The target is the DUF551 domain-containing protein from Dorea.

Target sequence: MDKTYAPIENKSQEKIKVESIDIVVTGPKEKPYYAIKYRKVGSNDDCIGYGSYTLEYVLEWKEQCFELIEQENNDFGKWIPCSERLPKDRQIVVADIECGIEDRMCIFAYFKIVDHMEHWINANTGFPVLANVVQWTPLPELYREEQ

Starting binder sequence: QSLSPLERIKAFVYRDQQIFAAILKVKKEMEEKKNGPGAEKAKLEQDLKQLKAELRKHREDFENFLEKAAQ

Backbone model:
């Protein structure tokens, strides 16, 4: 889909090349704010880019405006069982949740580590995920970080 | 094919949720009609079976997409 009327940035420009890029969640828990946190190739400093209260807009912006330059690690391309490994704190992923026997649904979610308590949060609603998160898969751009 | 990896992931999650919502709706109707006519119950069981197969196929397609996108 051609988005020639992007209100903040003109897509006619070359994508920003980055060594790392993440979507981070800030703001109060009742109204989470999603922003792109990135580090340009060759920079030691993290930058905060486009943000929105609507996760979908942030995901679109990330795809349209950034290119991850470094090689991916081996996590991208498959489901990762939570029993094997959990994502980084506040990393937005696709989570596969078990809502009942044989009842599975996928959501965008992030994992939050607070002391000894582990919480999954639905990234679209901001509410805790009370169902069992069985497995997760990272978003493509996060796998392209240099090792 | 023409969609970015992120656009495909968003589409997968949205459709997965739509299929799941349909499954929940059928399960709710099955519980409401658990003592109802056998033919009506059998149709709901068939609908549920078909939706679960659709979800399984959809998830297989997503896993294949992830493998290709990782290359």
């Amino acid at each position: 889909m051609d988005k020639t009327y992007a209100p903040i940035e003109n897509k006619s420009q070359e994508k920003i090349k980055v060594e790392s890029i993440d979507i981070v969640v800030t703001g109060p828990k009742e109204k989470p704010y999603y922003a792109i946190k990135y580090r340009k190739v060759g920079s030691n400093d993290d930058c905060i880019g486009y943000g929105s209260y609507t996760l979908e807009y942030v995901l679109e912006w990330k795809e349209q405006c950034f290119e991850l330059i470094e090689q991916e690690n081996n996590d991208f391309g498959k489901w990762i069982p939570c029993s094997e490994r959990l994502p980084k704190d506040r990393q937005i992923v696709v989570a596969d949740i078990e809502c009942g026997i044989e009842d599975r649904m996928c959501i965008f979610a992030y994992f939050k580590i607070v002391d000894h308590m582990e919480h999954w949060i639905n990234a679209n609603t901001g509410f805790p995920v009370l169902a069992n998160v069985v497995q997760w898969t990272p978003l493509p751009e996060l796998y392209r970080e240099e090792q | 094919q023409s969609l970015s990896p992120l656009e495909r992931i968003k589409a997968f999650v949205y459709r997965d949720q739509q299929i799941f919502a349909a499954i929940l709706k059928v399960k709710k109707e099955m519980e409401e009609k658990k003592n109802g006519p056998g033919a009506e119950k059998a149709k709901l069981e068939q609908d549920l079976k078909q939706l679960k197969a659709e979800l399984r196929k959809h998830r297989e397609d997503f896993e294949n997409f992830l493998e290709k996108a990782a290359q």

Every structure and every outcome below is computed, not measured, so experiments could well tell a different story.

## Mutant 1: Lys52→Arg and Glu63→Thr

Both changes sit on the binder's helix 2. The Lys52→Arg, Glu63→Thr variant's grip on the target is predicted to be tighter than before. In the starting design, Lys52 forms a salt bridge with the target's Glu102. Arg52 keeps that bridge, packs against Glu102 and adds a second salt bridge, to Asp103. Glu63 hydrogen-bonds to the target's Trp79 and packs on it; Thr63 keeps the hydrogen bond but loses the packing. A likely reason for the gain is that a positive side chain between two acids can serve both, though the changes came together and neither can take the credit. Both are carried forward into the template.

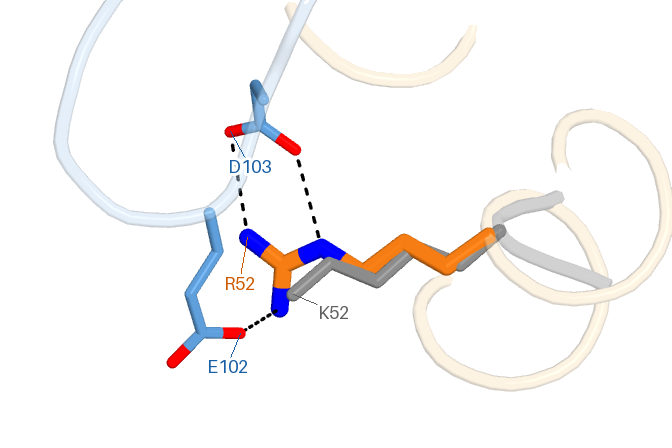
Lys52→Arg near the target's Glu102 and Asp103, with the old side chain in gray, the new one in orange and the target's residues in blue. Dashes in these pictures mark polar contacts in a single prediction; the description keeps to bonds found in a majority of the models.

## Mutant 2: Lys27→His and Arg52→Gly

Here one change falls on each helix, and both touch the same acidic patch. Under Lys27→His with Arg52→Gly, the predicted affinity of this binder moves sharply downward. In the template, Lys27 forms a salt bridge with the target's Asp103, while Arg52 bridges both Glu102 and Asp103. The model finds no dependable placement for the mutant, so there are no new contacts to read. The loss plausibly reflects charge: glycine has no side chain at all, and histidine is a weaker positive partner than lysine. The template stays as it was.

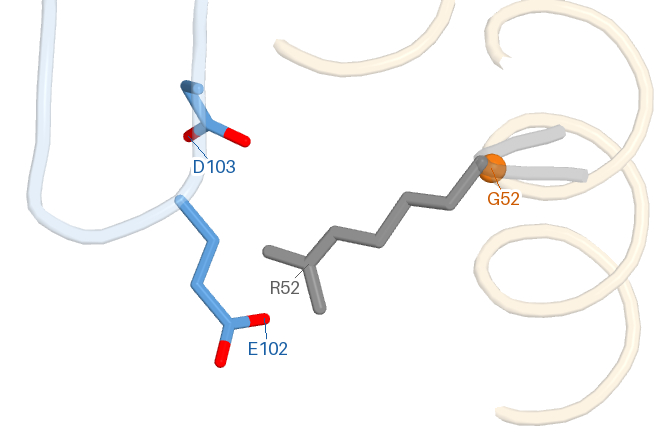
Arg52→Gly beside the target's Glu102 and Asp103.

## Mutant 3: Gln17→Asn and Leu55→Thr

Gln17 is on helix 1, where its side chain hydrogen-bonds to the backbone of the target's Cys106 and packs on Met105. Leu55, on helix 2, only grazes Arg104. The predicted verdict on Gln17→Asn with Leu55→Thr is neutral for binding. Asn17 reproduces both of Gln17's contacts, and Thr55 makes no lasting one. Some packing by Val13, Phe20 and Phe62 is lost elsewhere, yet the overall prediction barely shifts. Asparagine carries the same amide group as glutamine on a shorter chain, which probably explains why the swap is tolerated. Neither change is kept.

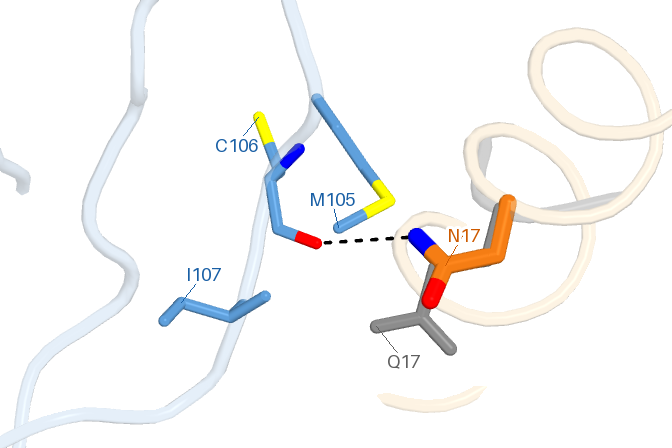
Gln17→Asn near the target's Met105, Cys106 and Ile107.

## Mutant 4: Asp16→Ser and Phe20→Met

Both positions are on helix 1, facing the target's strand residues from Cys99 to Cys106. The Asp16→Ser, Phe20→Met variant's grip on the target is predicted to be tighter than before. Ser16 keeps the side-chain hydrogen bond to the backbone of Cys106 that Asp16 made, and its packing moves from Cys106 to Met105. Met20 touches the same four target residues as Phe20: Cys99, Asp103, Arg104 and Met105. Nearby, Tyr14 gains packing on Phe108 and a hydrogen bond to Asn124, and Val13 packs on Ile107. The direct contacts hardly change, so they do not say which change helps. Both enter the template.

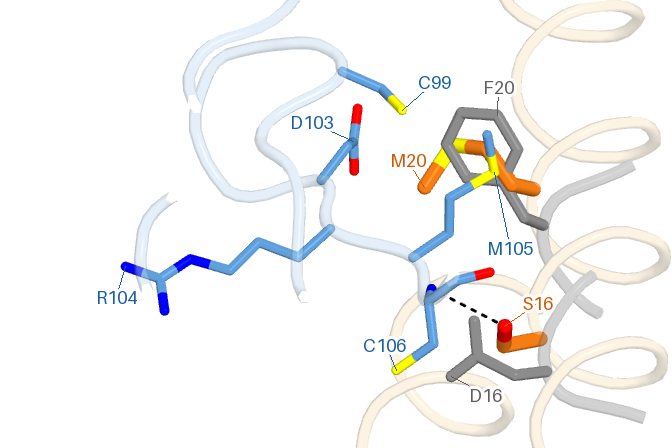
Asp16→Ser and Phe20→Met near the target's Cys99, Asp103, Arg104, Met105 and Cys106.

## Mutant 5: Pro5→Ile and Arg59→Met

Pro5, at the start of helix 1, just grazes the target's Pro140. Arg59, on helix 2, forms a salt bridge with the target's Asp96 while lying against Arg104, which carries the same charge. Under Pro5→Ile with Arg59→Met, the predicted affinity of this binder moves sharply downward. No trustworthy pose emerges, so what the new side chains would touch is unknown. Losing the charge pair with Asp96 is one possible cause, but the change at Pro5 is tested alongside it. The template is unchanged.

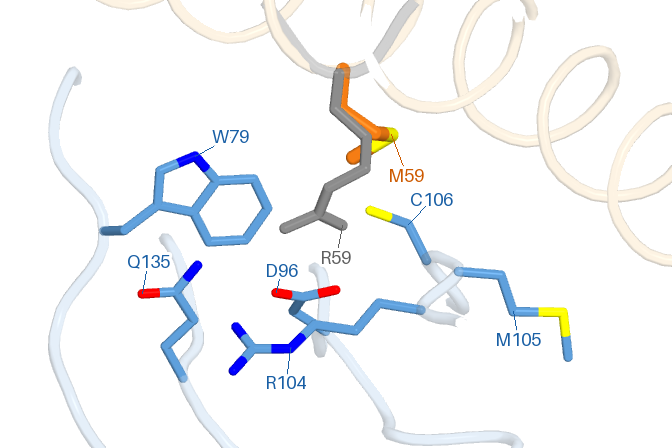
Arg59→Met, with the variant laid onto the template's pose, near the target's Trp79, Asp96 and Arg104.

## Mutant 6: Glu54→Met and Arg59→Met

Arg59→Met returns with a different partner. Glu54 is also on helix 2 but has no lasting contact with the target. The predicted verdict on Glu54→Met with Arg59→Met is strongly destabilizing for binding. Again the model cannot settle the binder on the target. Since Glu54 has little to lose at the interface, the missing bridge from Arg59 to Asp96 looks the likelier problem, though this pairing cannot prove it. The template stands.

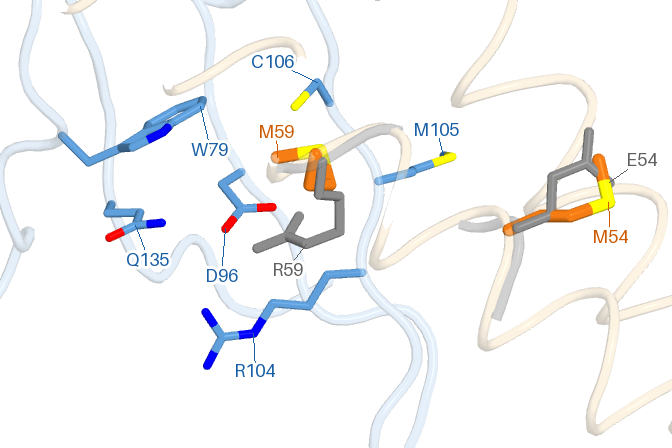
Arg59→Met, from the mutant that also carries Glu54→Met, laid onto the template's pose near the target's Asp96, Arg104 and Gln135.

## Mutant 7: Arg59→Met and Glu67→Lys

Glu67 lies further along helix 2 and only brushes the target's Gly77; this change reverses its charge. The Arg59→Met, Glu67→Lys variant's grip on the target is predicted to be far looser than before. The binder's placement is once more unresolved, which leaves the new contacts unreadable. Losing Arg59's charge and reversing that of Glu67 could each contribute, and nothing here separates them. Neither is carried forward.

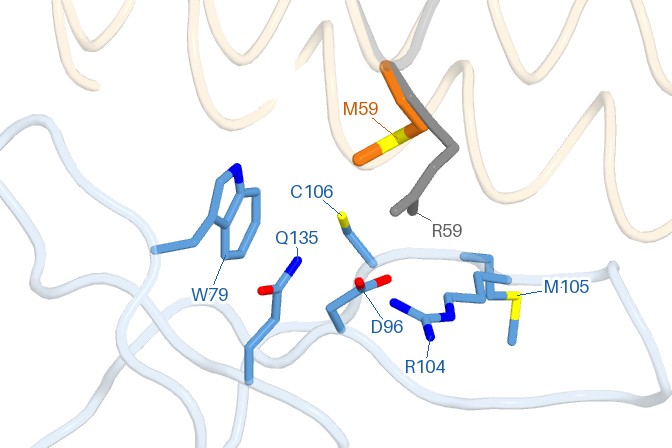
Arg59→Met, from the mutant that also carries Glu67→Lys, laid onto the template's pose near the target's Trp79, Asp96 and Arg104.

## Mutant 8: Arg59→Met and Lys68→Arg

Lys68, on helix 2, has no steady contact with the target, and arginine preserves its positive charge. Under Arg59→Met with Lys68→Arg, the predicted affinity of this binder moves sharply downward. There is still no reliable pose. The partner change is mild, so suspicion falls on position 59, where an uncharged methionine cannot pair with Asp96. That remains an inference, because Arg59→Met has not been tried alone. The template does not change.

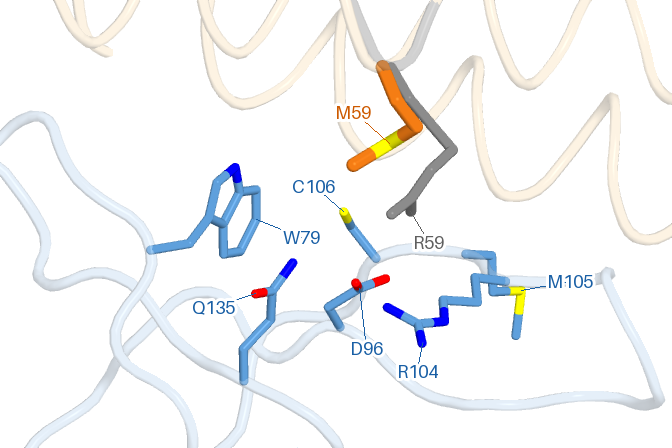
Arg59→Met, from the mutant that also carries Lys68→Arg, laid onto the template's pose near the target's Asp96, Met105 and Cys106.

## Mutant 9: Leu66→Gly and Glu67→Phe

These neighbors sit near the end of helix 2. The predicted verdict on Leu66→Gly with Glu67→Phe is strongly destabilizing for binding. Leu66 packs on the target's Phe76, Gly77, Trp79 and Thr137; Gly66 holds none of them steadily. Phe67 does gain packing on Phe76 and Pro140, but this does not make up the difference. Elsewhere, Leu6 loses Leu139, and Tyr14 loses both Phe108 and Asn124. The simplest reading is that removing a greasy side chain from a greasy pocket costs more than the new ring returns. The template keeps Leu66 and Glu67.

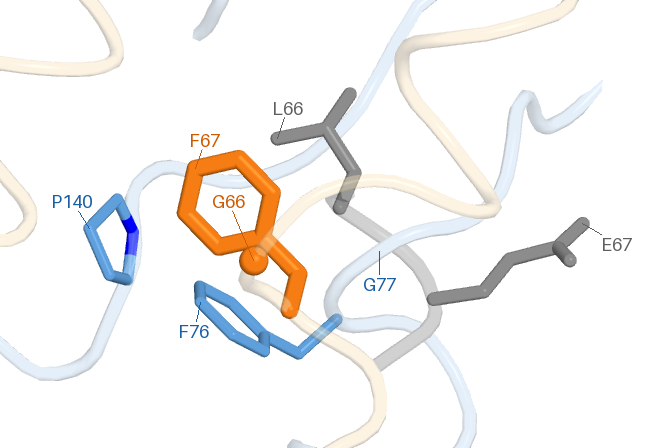
Leu66→Gly and Glu67→Phe, with the old binder laid onto the new pose, near the target's Phe76, Gly77 and Pro140.

## Mutant 10: Met20→Trp and Leu55→Ile

Met20 is on helix 1 and Leu55 on helix 2, both close to the target's Arg104. The Met20→Trp, Leu55→Ile variant's grip on the target is predicted to be far looser than before. Trp20 still packs on Cys99, Asp103 and Met105 but loses Arg104. Ile55 gains packing on Met105, while Ser16 gives up its own contact there and Tyr14 loses its hydrogen bond to Asn124. Tryptophan's bulk may crowd this site, but the contact losses look modest beside so large a drop. The template stays put.

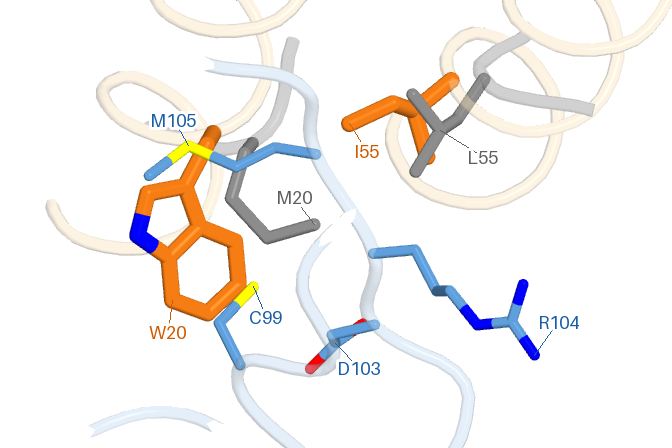
Met20→Trp and Leu55→Ile near the target's Cys99, Asp103, Arg104 and Met105.

## Mutant 11: Gln17→Leu and Arg52→Gly

Position 17 now receives a greasy side chain, and Arg52→Gly appears again. Under Gln17→Leu with Arg52→Gly, the predicted affinity of this binder moves sharply downward. In the template, Gln17 hydrogen-bonds to the backbone of Cys106, and Arg52 forms a salt bridge with Asp103. The mutant has no settled pose. Leucine's side chain cannot hydrogen-bond and glycine cannot carry charge, so both polar links should vanish; how much each matters is not separable. Neither is adopted.

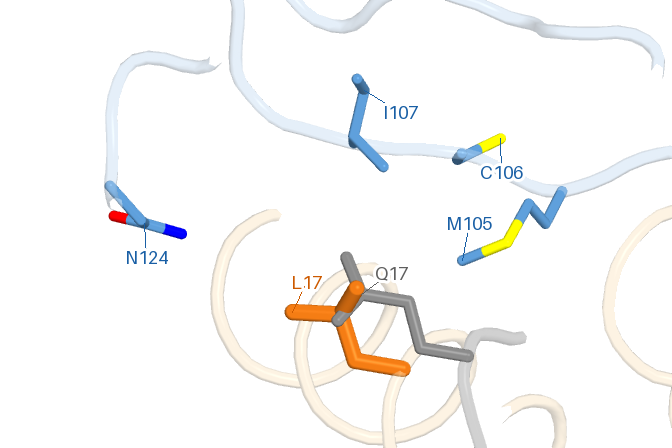
Gln17→Leu near the target's Met105, Cys106, Ile107 and Asn124.

## Mutant 12: Leu55→Ser and Arg59→Met

Arg59→Met is now paired with a small polar residue one helical turn away. The predicted verdict on Leu55→Ser with Arg59→Met is stabilizing for binding. Ser55 grazes Arg104 just as Leu55 did. Met59 gives up the salt bridge to Asp96 but packs on both Trp79 and Asp96, and it no longer sets a positive charge beside Arg104. Tyr14 loses its contacts with Phe108 and Asn124. This complicates the earlier suspicion: methionine at 59 is evidently not ruinous in every setting. Ser55 may matter, but the contacts do not explain the reversal. Both changes join the template.

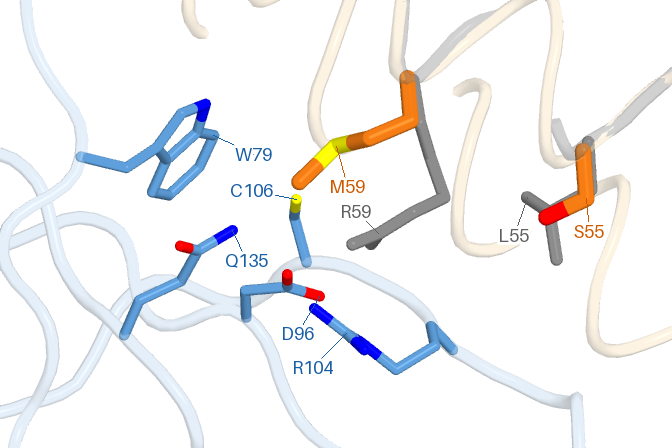
Leu55→Ser and Arg59→Met, with the old binder laid onto the new pose, near the target's Trp79, Asp96 and Arg104.

## Mutant 13: Val13→Ile and Arg52→Lys

Val13, on helix 1, packs on the target's Val94, Cys106, Ile107 and Phe108. Arg52 is back in contact with both acids. The Val13→Ile, Arg52→Lys variant's grip on the target is predicted to be looser than before. Ile13 touches the same four residues as valine. Lys52 keeps the salt bridge to Asp103 but loses both the bridge to and the packing on Glu102. Ser4 gains a hydrogen bond to the target's Glu63, without rescuing the prediction. The lost charge pair is the clearest difference, though isoleucine's extra bulk could also contribute. The template retains Val13 and Arg52.

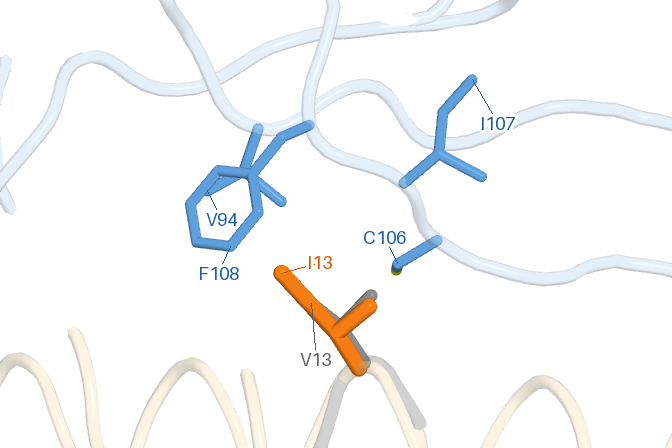
Val13→Ile near the target's Val94, Cys106, Ile107 and Phe108.

## Mutant 14: Gln17→Lys and Met59→Trp

This mutant puts a charge at position 17 and a large aromatic ring at 59. Under Gln17→Lys with Met59→Trp, the predicted affinity of this binder moves downward. Lys17 still packs on Met105 but loses the hydrogen bond to the backbone of Cys106. Trp59 keeps Trp79 and Asp96 and adds Cys106, while Ser16 loses its packing on Met105. The missing hydrogen bond is a plausible cost, and the extra aromatic contact does not offset it. The template remains the same.

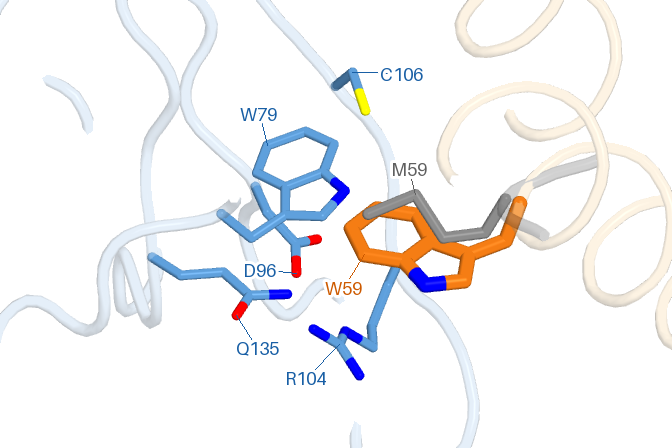
Met59→Trp near the target's Trp79, Asp96, Cys106 and Gln135.

## Mutant 15: Ser2→Pro and Met30→Gln

Ser2 lies in the loop before helix 1, and Met30 is on helix 1. The predicted verdict on Ser2→Pro with Met30→Gln is neutral for binding. Neither residue has a steady contact with the target before or after, which fits the lack of effect. The template is not updated.

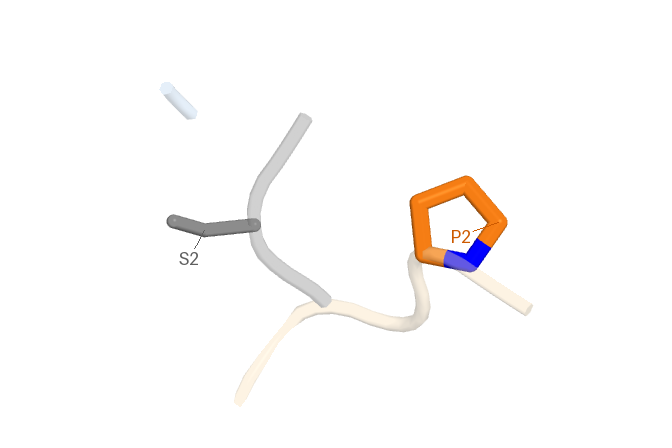
Ser2→Pro, with the old binder laid onto the new pose and no target residue close enough to be drawn.

## Mutant 16: Met59→Gln and Glu67→Phe

Both changes are on helix 2, and each position has been altered before. The Met59→Gln, Glu67→Phe variant's grip on the target is predicted to be about as tight as before. Gln59 trades methionine's packing on Trp79 and Asp96 for light touches on those two, Cys106 and Gln135. Phe67 only grazes Gly77, as Glu67 did. An uncharged side chain of similar length seems acceptable at 59, whether greasy or polar. The template carries on unaltered.

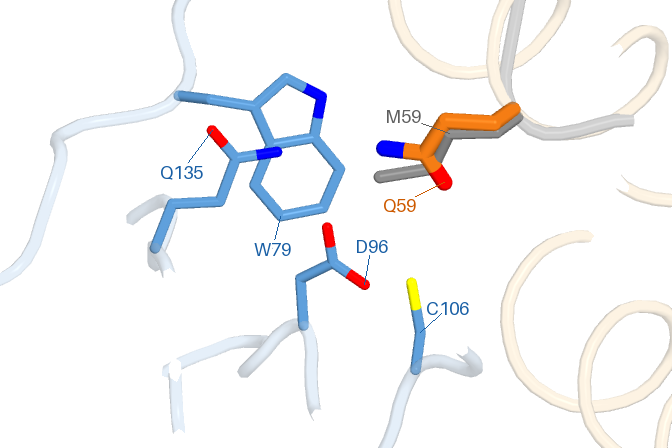
Met59→Gln near the target's Trp79, Asp96, Cys106 and Gln135.

## Mutant 17: Ile9→Met and Phe62→Tyr

Ile9, on helix 1, packs on the target's Phe76, Phe108 and Pro140; Phe62, on helix 2, packs on Trp79, Val94 and Cys106. Under Ile9→Met with Phe62→Tyr, the predicted affinity of this binder moves downward. Met9 loses Phe76 but gains Val94 and Leu139. Tyr62 keeps only Trp79. Lys10 picks up a salt bridge to Glu60, which is not enough to compensate. Tyrosine's added hydroxyl probably suits this greasy spot poorly, though the change at Ile9 may share the blame. Neither is kept.

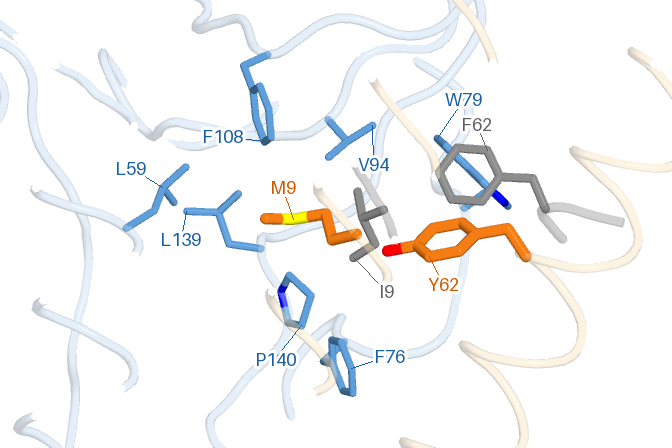
Ile9→Met and Phe62→Tyr near the target's Phe76, Trp79, Val94, Phe108 and Pro140.

## The best design

The best design is the template set by mutant 12. It carries Asp16→Ser, Phe20→Met, Lys52→Arg, Leu55→Ser, Arg59→Met and Glu63→Thr, and it is predicted to bind far better than the starting design.

Best binder sequence: QSLSPLERIKAFVYRSQQIMAAILKVKKEMEEKKNGPGAEKAKLEQDLKQLRAESRKHMEDFTNFLEKAAQ

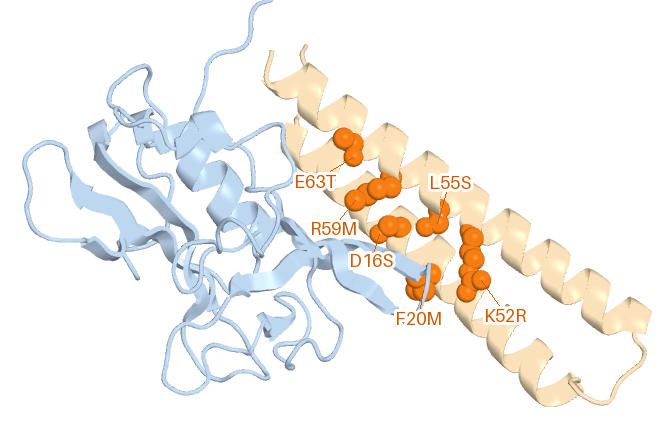
The whole final complex, with the target in pale blue, the binder in pale orange and the side chains that differ from the start as orange spheres.

## What this target wants from a binder

The predictions favor positive side chains facing the target's acidic pair, Glu102 and Asp103. Arg52 reaches both and Lys27 reaches Asp103. Both mutants with glycine at 52 fall far behind, and the one that returns lysine there also slips, although each carries a second change.

Near Cys106, they favor small or medium polar side chains that can hydrogen-bond to the target's backbone. Ser16 and Gln17 do this, and asparagine at 17 is tolerated. Leucine and lysine at 17 appear only in weaker mutants, always with company.

Greasy side chains suit the surface formed by Phe76, Trp79, Val94, Phe108 and Pro140. Ile9, Val13, Phe62 and Leu66 cover it, with Ala69 and Ala70 against Phe76, and Thr63 adds a hydrogen bond to Trp79. Hollowing out position 66 looks risky, as does adding polarity at 62. At position 20, methionine fits well, and tryptophan is best avoided.

Position 59 calls for caution. Methionine works beside Ser55 and glutamine does about as well, yet four earlier mutants with methionine there, all with Leu55, fail badly. At 55, a small polar residue is the safer choice. Positions 2 and 30, away from the interface, seem free to vary.